# Changing a nanobody against acyl carrier protein

The target is acyl carrier protein from Campylobacterota: MTEEQIMEKLTEILVDEFEVEPEEVTPDANFFTDLDLDSLDAIDLIVGMDKALKISLKAEDAQKIRTAGEFVQLIMSRI

The starting binder is a 126-residue nanobody: QVQLVESGGGLVQAGDSLRLSCAASGRDPGHQLDGWFRQALGKEREFVAVIGLDDGSTYYTDSVKGRFTISRDNAKNTVYLQMNSLKPEDTAVYYCARLDYVPLRGSGHGRRERYWGQGTQVTVSS

The predicted pose of the binder on its target:
Amino acid sequence: MTEEQIMEKLTEILVDEFEVEPEEVTPDANFFTDLDLDSLDAIDLIVGMDKALKISLKAEDAQKIRTAGEFVQLIMSRI
Amino acid sequence: QVQLVESGGGLVQAGDSLRLSCAASGRDPGHQLDGWFRQALGKEREFVAVIGLDDGSTYYTDSVKGRFTISRDNAKNTVYLQMNSLKPEDTAVYYCARLDYVPLRGSGHGRRERYWGQGTQVTVSS
């Protein structure tokens, strides 16, 4: 999958499941301060992306991630 | 509305086991995820384990892998955390959490409802 395809999938999940508007999802968008997620939401997002992409993400790998762009790069490193 | 009630905490010695329970009661509009978090004195609340409703998938933080097991009894609407080989660094208040997702009719969006328990103390002495 390409970086663009991964960003599109992340946007789809955020919009469909997390009450986020598509235009809010930019590479610099911060999950916690811009998109209003909490720590439980972050884990749920990780689980949802792992199920969608089957890439075995770990919670501790994601603990430093704050933005959508950072999450996409983490996913790229695990494909 | 859902209420979460934790039990099973206590004071134990290093190497002991404990089993935490989190019973959910009340009306359940849509259930997606159950989990355990913990907060040691002076630290931020950290993720411990989660279990997904749909497929039973589990995720653990590295420091508890091989020692802790999350499970769910759907008939009892209860989530468990089996904690084996306890260490002093496992000392914390343990919180259960539950995420419900209620799809809005006729759309791909929904309302996320987050529930947290009151916490149960686990103390592991060396």

The site is largely acidic. One target helix presents L40, I43 and V47 among D41, D44 and K51, with D16, E17, F18 and E19 nearby. The nanobody's framework and CDR2 cover the hydrophobic residues, while CDR3 reaches the acids. Numbering runs sequentially along each chain rather than by an antibody scheme.

All structures and binding effects here are predicted, not measured. Each round changes the template, the best design so far, and is compared with it. Changes are always in the binder.

## Round 1: Y101D, G108S, R114G

Binder Y101 hydrogen-bonds to the backbone of target D16, G108 has no steady contact, and R114 packs on target L40 and salt-bridges to D41. What follows from replacing all three?

Result: Predicted affinity falls sharply, and no reliable pose emerges. Removing a positive charge and adding a negative one probably suits this acidic site poorly.

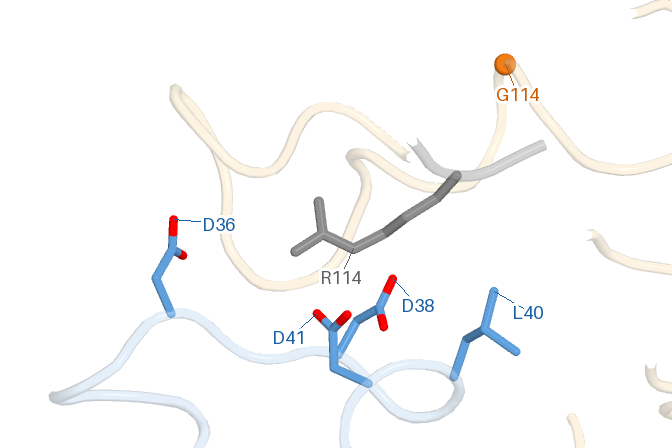
R114G is overlaid on the template's pose near target D38, L40 and D41, with the old side chain gray, the new orange and target residues blue. Dashes in these pictures mark polar contacts in a single prediction; only those that persist from model to model count as bonds in the text.

## Round 2: G108I, R112V, R114Y

Binder R112 salt-bridges to target D41 and D44, R114 also pairs with D41, and G108 is free. Can uncharged side chains serve here?

Result: The variant scores far below the template, without a dependable pose. Valine and tyrosine cannot form salt bridges, a likely cause.

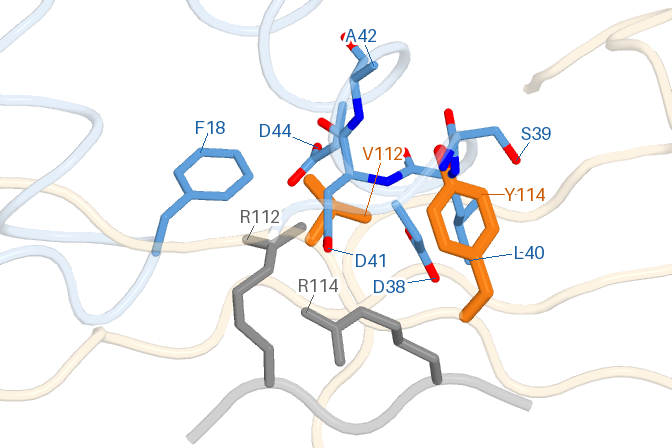
R112V and R114Y are overlaid on the template's pose near target F18, L40, D41 and D44.

## Round 3: D55S, R114K

Binder D55 grazes target K51, while R114 contacts L40 and D41. How do serine and lysine compare?

Result: Predicted affinity holds about level, so the template stays. K114 bridges to both target D38 and D41, while S55 makes no lasting contact. Lysine appears able to fill arginine's role.

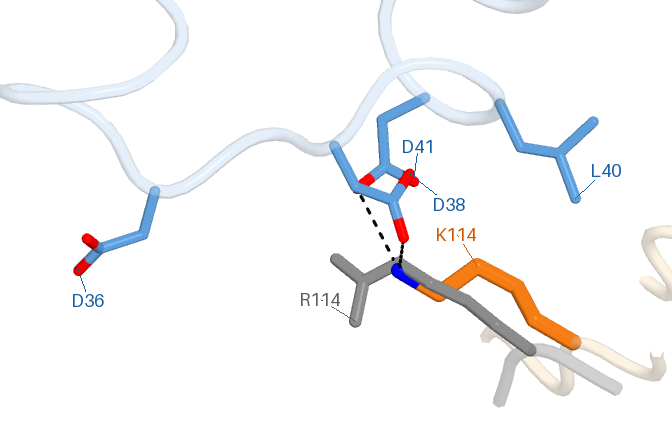
R114K is shown with target D36, D38, L40 and D41.

## Round 4: L99A, R111K, R114K

Binder L99 packs on target L40 and D44, R111 brushes E19, and R114 pairs with D41. What do a smaller side chain and two lysines bring?

Result: Predicted affinity rises greatly, and this becomes the template. K114 again bridges to target D38 and D41, A99 keeps only L40, and K111 still brushes E19. Elsewhere, binder D55 gains a salt bridge to target K51, and R112 a backbone hydrogen bond to E19. Since R114K brought no gain alongside D55S, relief of crowding by L99A is plausible but unproven.

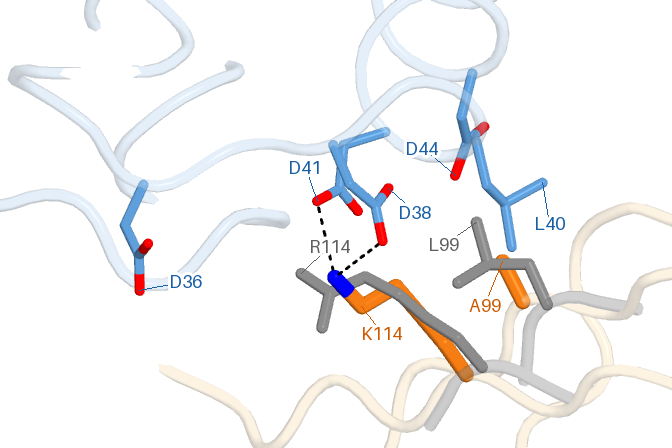
R114K and L99A are shown with target D38, L40, D41 and D44.

## Round 5: L33R, G108S, K114R

Binder L33 rests on target D44, G108 skims V15 and D16, and K114 bridges to D38 and D41. How does the site take two arginines and a serine?

Result: The set is expected to hurt badly. R33 pairs with target D44 but sits near the positive K51, R114 gives up D38, and S108 loses touch. Repulsion and lost contacts may outweigh the new salt bridge.

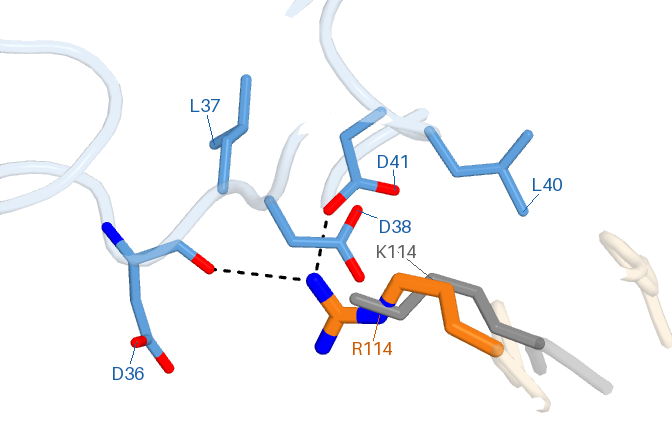
K114R is shown with target D38, L40 and D41.

## Round 6: Q32R, G108K, R112N

Binder Q32 hydrogen-bonds to target D44, G108 skims V15 and D16, and R112 bridges to D41 and D44. Can the positive charge move?

Result: The variant scores below the template. R32 bridges to target E17 and D44, and K108 finds no partner. N112 hydrogen-bonds to D44 but loses D41, suggesting that charge placement matters more than net charge.

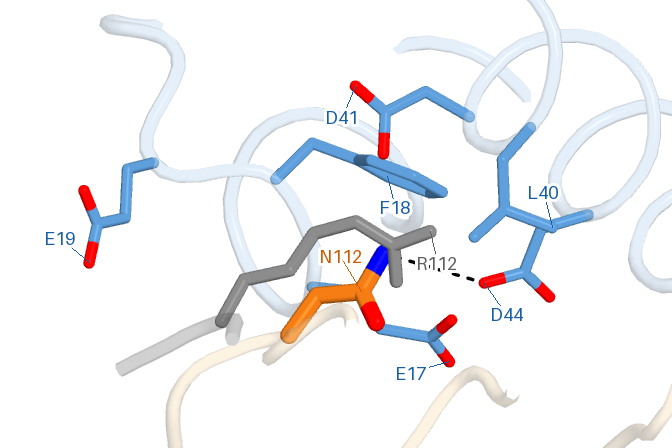
R112N is shown with target E17, F18, D41 and D44.

## Round 7: Y59P, H109L, K114Y

Binder Y59 packs on target V47 and hydrogen-bonds to D50, H109 grazes V15 and V20, and K114 pairs with D38 and D41. What happens on swapping them?

Result: The changes are predicted to destabilize the complex severely, leaving no trustworthy pose. The missing lysine charge could be responsible, as could proline distorting CDR2.

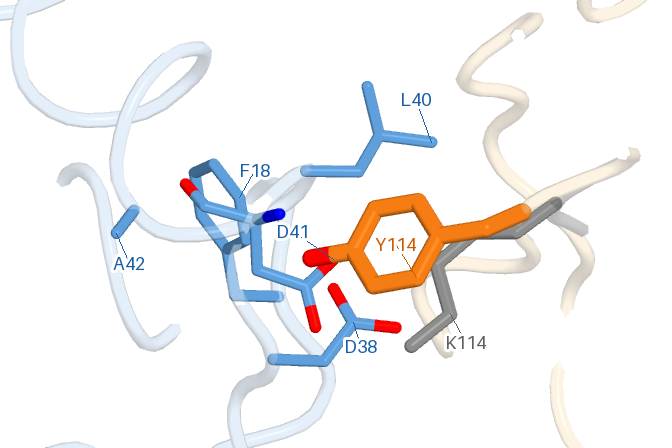
K114Y is overlaid on the template's pose near target D38, L40 and D41.

## Round 8: G52Y, L104D

Neither binder G52 nor L104 contacts the target steadily. Does changing them matter?

Result: The pair is expected to help and is carried forward. Y52 packs on target D44 and V47 and hydrogen-bonds to D44, while D104 stays unengaged. The tyrosine probably fills an empty space, though it is not tested alone. Binder Y59 and Y101 lose their hydrogen bonds, but L33 and F37 gain packing on target L40 and I43, respectively.

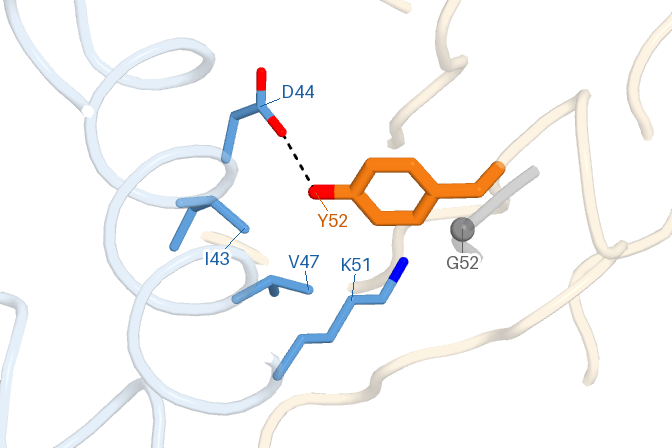
G52Y is shown with target I43, D44, V47 and K51.

## Round 9: A99L, K114E

Binder A99 just reaches target L40, and K114 lies against D38 and D41, salt-bridging to the latter. What do added bulk and reversed charge do?

Result: Predicted affinity drops steeply. L99 packs on target L40, and E114 hydrogen-bonds to the backbone of L40 and D41 but faces the acids D38 and D41. Repulsion is the likeliest cause, though the leucine may contribute.

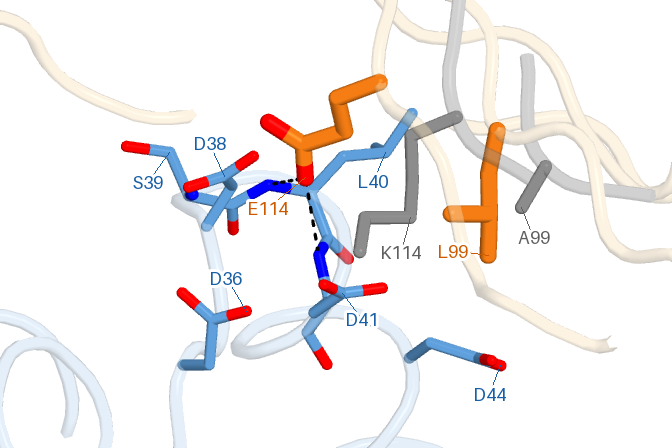
K114E and A99L are shown with target D38, L40, D41 and D44.

## Round 10: G30V, L33I, V102L

Binder L33 packs on target L40 and D44, while G30 and V102 have no stable partners. How do these aliphatic replacements fare?

Result: The variant scores about even with the template, which stays. I33 keeps the same contacts, and V30 and L102 make none, consistent with a largely unaltered interface.

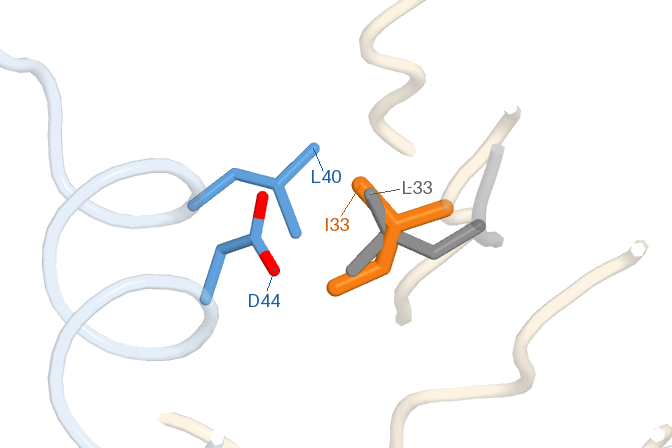
L33I is shown with target L40 and D44.

## Round 11: L53A, Y101L, G110Y

Binder L53 has no steady contact, Y101 now only brushes target E17, and G110 grazes E19. What comes of redistributing their bulk?

Result: The changes are predicted to stabilize the complex, giving a new template. Y110 packs on target D16 and E17 and forms a backbone-to-backbone hydrogen bond with D16. L101 packs on E17, and A53 remains free. Binder H109 also gains a hydrogen bond to target D16, so a better-seated CDR3 may explain the gain.

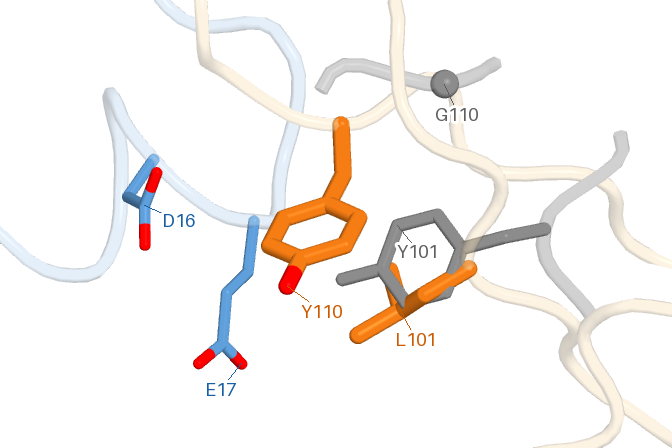
G110Y and Y101L are shown with target D16 and E17.

## Round 12: R98K, G108I

Binder R98 lightly touches target L40, and G108 lightly touches D16. Are such marginal positions free to vary?

Result: Predicted affinity falls. K98 still grazes target L40, and I108 has no partner. Binder L101 loses target E17, and H109 loses V15 and its hydrogen bond to D16. Glycine may permit a loop shape that isoleucine resists.

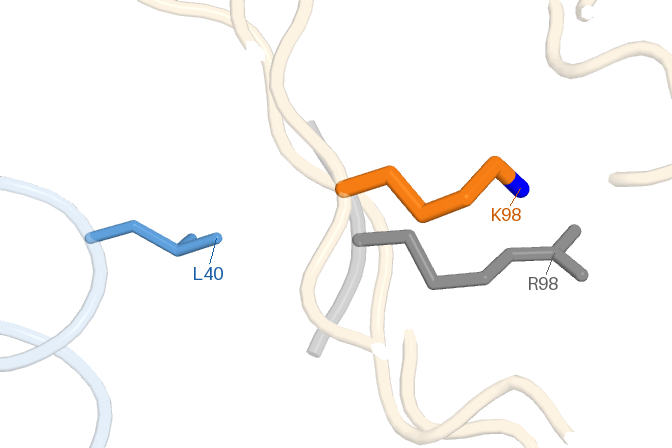
R98K is shown with target L40.

## Round 13: S57G, Y110R

Binder S57 skims target K51, and Y110 lies on D16 and E17. How does arginine compare with a ring beside these acids?

Result: The pair is expected to hurt. R110 keeps the backbone bond to target D16 but loses the packing and forms no salt bridge. G57 loses touch, and binder H109 releases target D16. The ring's shape seems more useful here than charge.

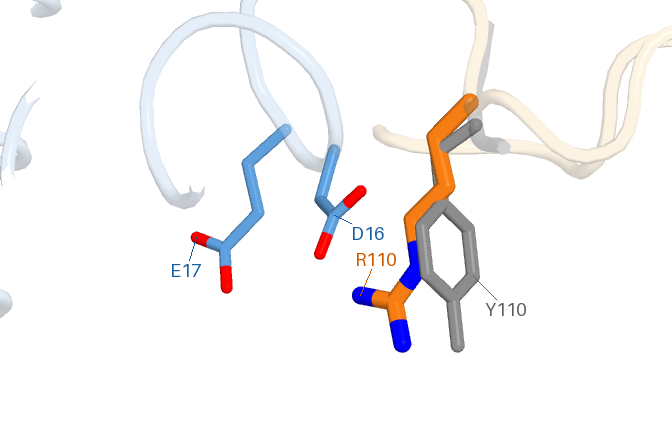
Y110R is shown with target D16 and E17.

## Round 14: V50L, Y110N

Binder V50 packs on target I43, and Y110 on D16 and E17. What about enlarging one and shrinking the other?

Result: This design scores below the template. L50 only grazes target L40, I43 and V47, while N110 leaves D16 and E17 and merely brushes E19. Looser packing at either place could account for it.

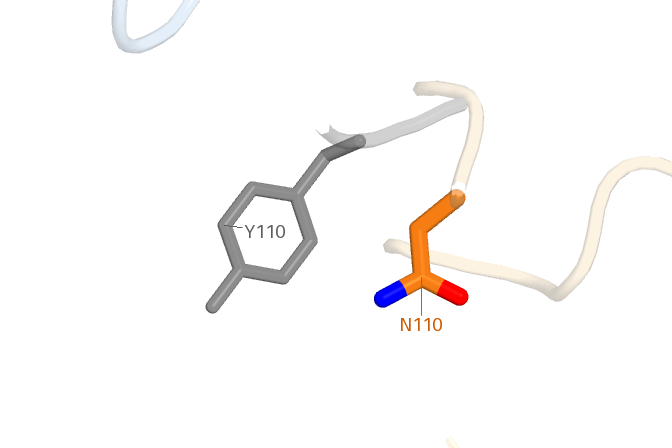
Y110N is shown with the old binder laid onto the new pose and no target residue near enough to draw.

## Round 15: Y52L, R112K

Binder Y52 contacts target D44 and V47, while R112 bridges to D41 and D44 and packs on F18 and E19. Are leucine and lysine equivalent to them?

Result: Predicted affinity falls a long way. L52 packs on target V47 and K51 but cannot hydrogen-bond to D44. K112 keeps F18 and D44 but loses D41 and E19. Tyrosine's hydroxyl and arginine's broad charged tip may both matter.

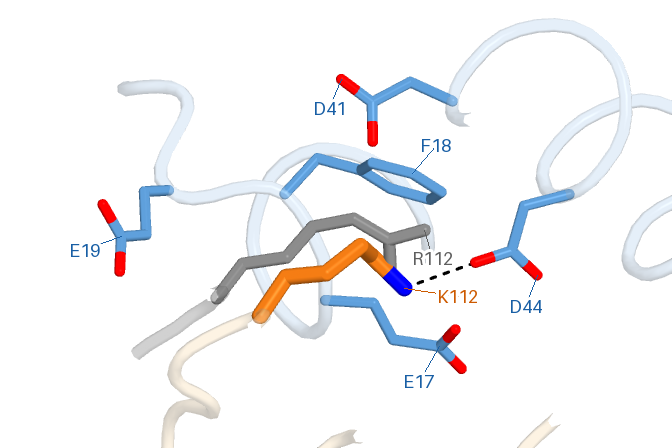
R112K is shown with target F18, E19, D41 and D44.

## Round 16: H31R, L33I, D100G

Binder H31 and D100 lack steady contacts, and L33 packs on target L40 and D44. What does a more positive binder do?

Result: The expected effect is neutral, and the template stays. R31 bridges to target E17, I33 packs as leucine does, and G100 is free. Packing lost at binder D62, H109 and R112 may offset the new bridge.

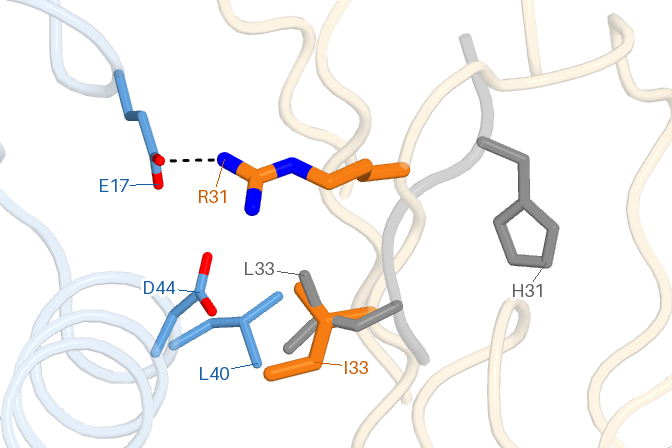
L33I and H31R are shown with target E17, L40 and D44.

## Round 17: Y52D, D55N, L101G

Binder Y52 hydrogen-bonds to target D44, D55 bridges to K51, and L101 packs on E17. How does this combination fare?

Result: It is predicted to destabilize the complex strongly. D52 bridges to target K51 but leaves D44, N55 only grazes K51, and G101 loses E17. Binder L33 and F37 also lose packing on target L40 and I43, so the new charge pairing apparently cannot replace the lost fit.

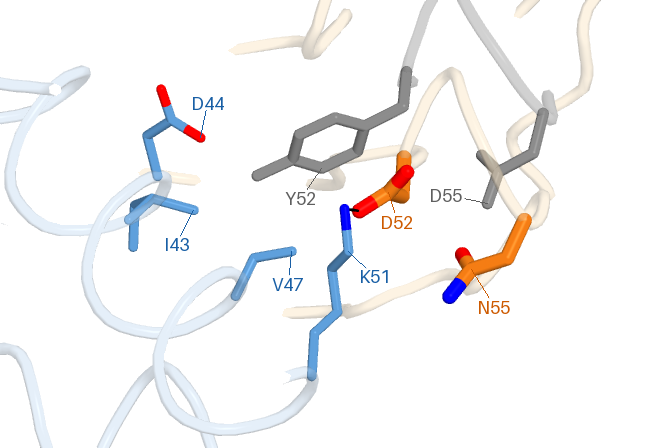
Y52D and D55N are shown with target D44, V47 and K51.

## The final template

The best design comes from round 11 and carries G52Y, L53A, L99A, Y101L, L104D, G110Y, R111K and R114K. It scores far above the start, with a confidently predicted interface.

Its sequence is: QVQLVESGGGLVQAGDSLRLSCAASGRDPGHQLDGWFRQALGKEREFVAVIYADDGSTYYTDSVKGRFTISRDNAKNTVYLQMNSLKPEDTAVYYCARADLVPDRGSGHYKREKYWGQGTQVTVSS

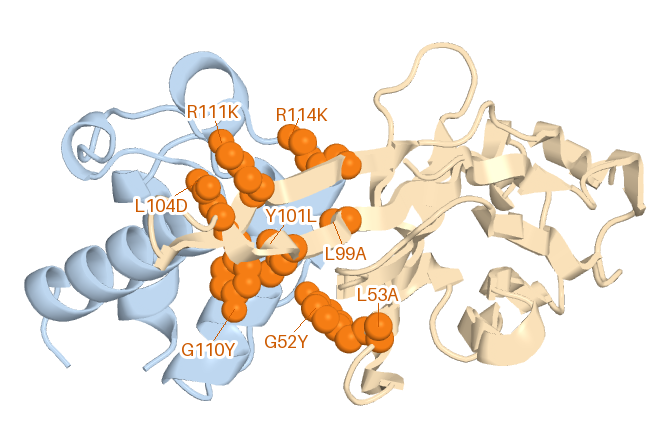
The whole complex shows the target pale blue, the binder pale orange and side chains differing from the start as orange spheres.

## What this target wants

The predictions favor hydrophobic cover for target L40, I43 and V47, supplied by binder L33, F37, F47, V50, Y59 and A97. Isoleucine also appears acceptable at 33.

They favor precisely placed positive charges: binder R112 at target D41 and D44, and K114 beside D38 and D41. At the edge, binder D55 and D62 pair with target K51 and K58.

They also favor rings that combine packing with a hydrogen bond: binder Y52 at target D44 and V47, and H109 and Y110 at D16, supported by L101 on E17. A small residue at binder 99 accompanies the best designs.

The predictions argue against neutral or acidic residues at binder 114, replacing R112, Y52 or Y110, and enlarging G108. Extra positive charge elsewhere brings no predicted gain. Because every change comes with others, these preferences remain inferences from recurring patterns.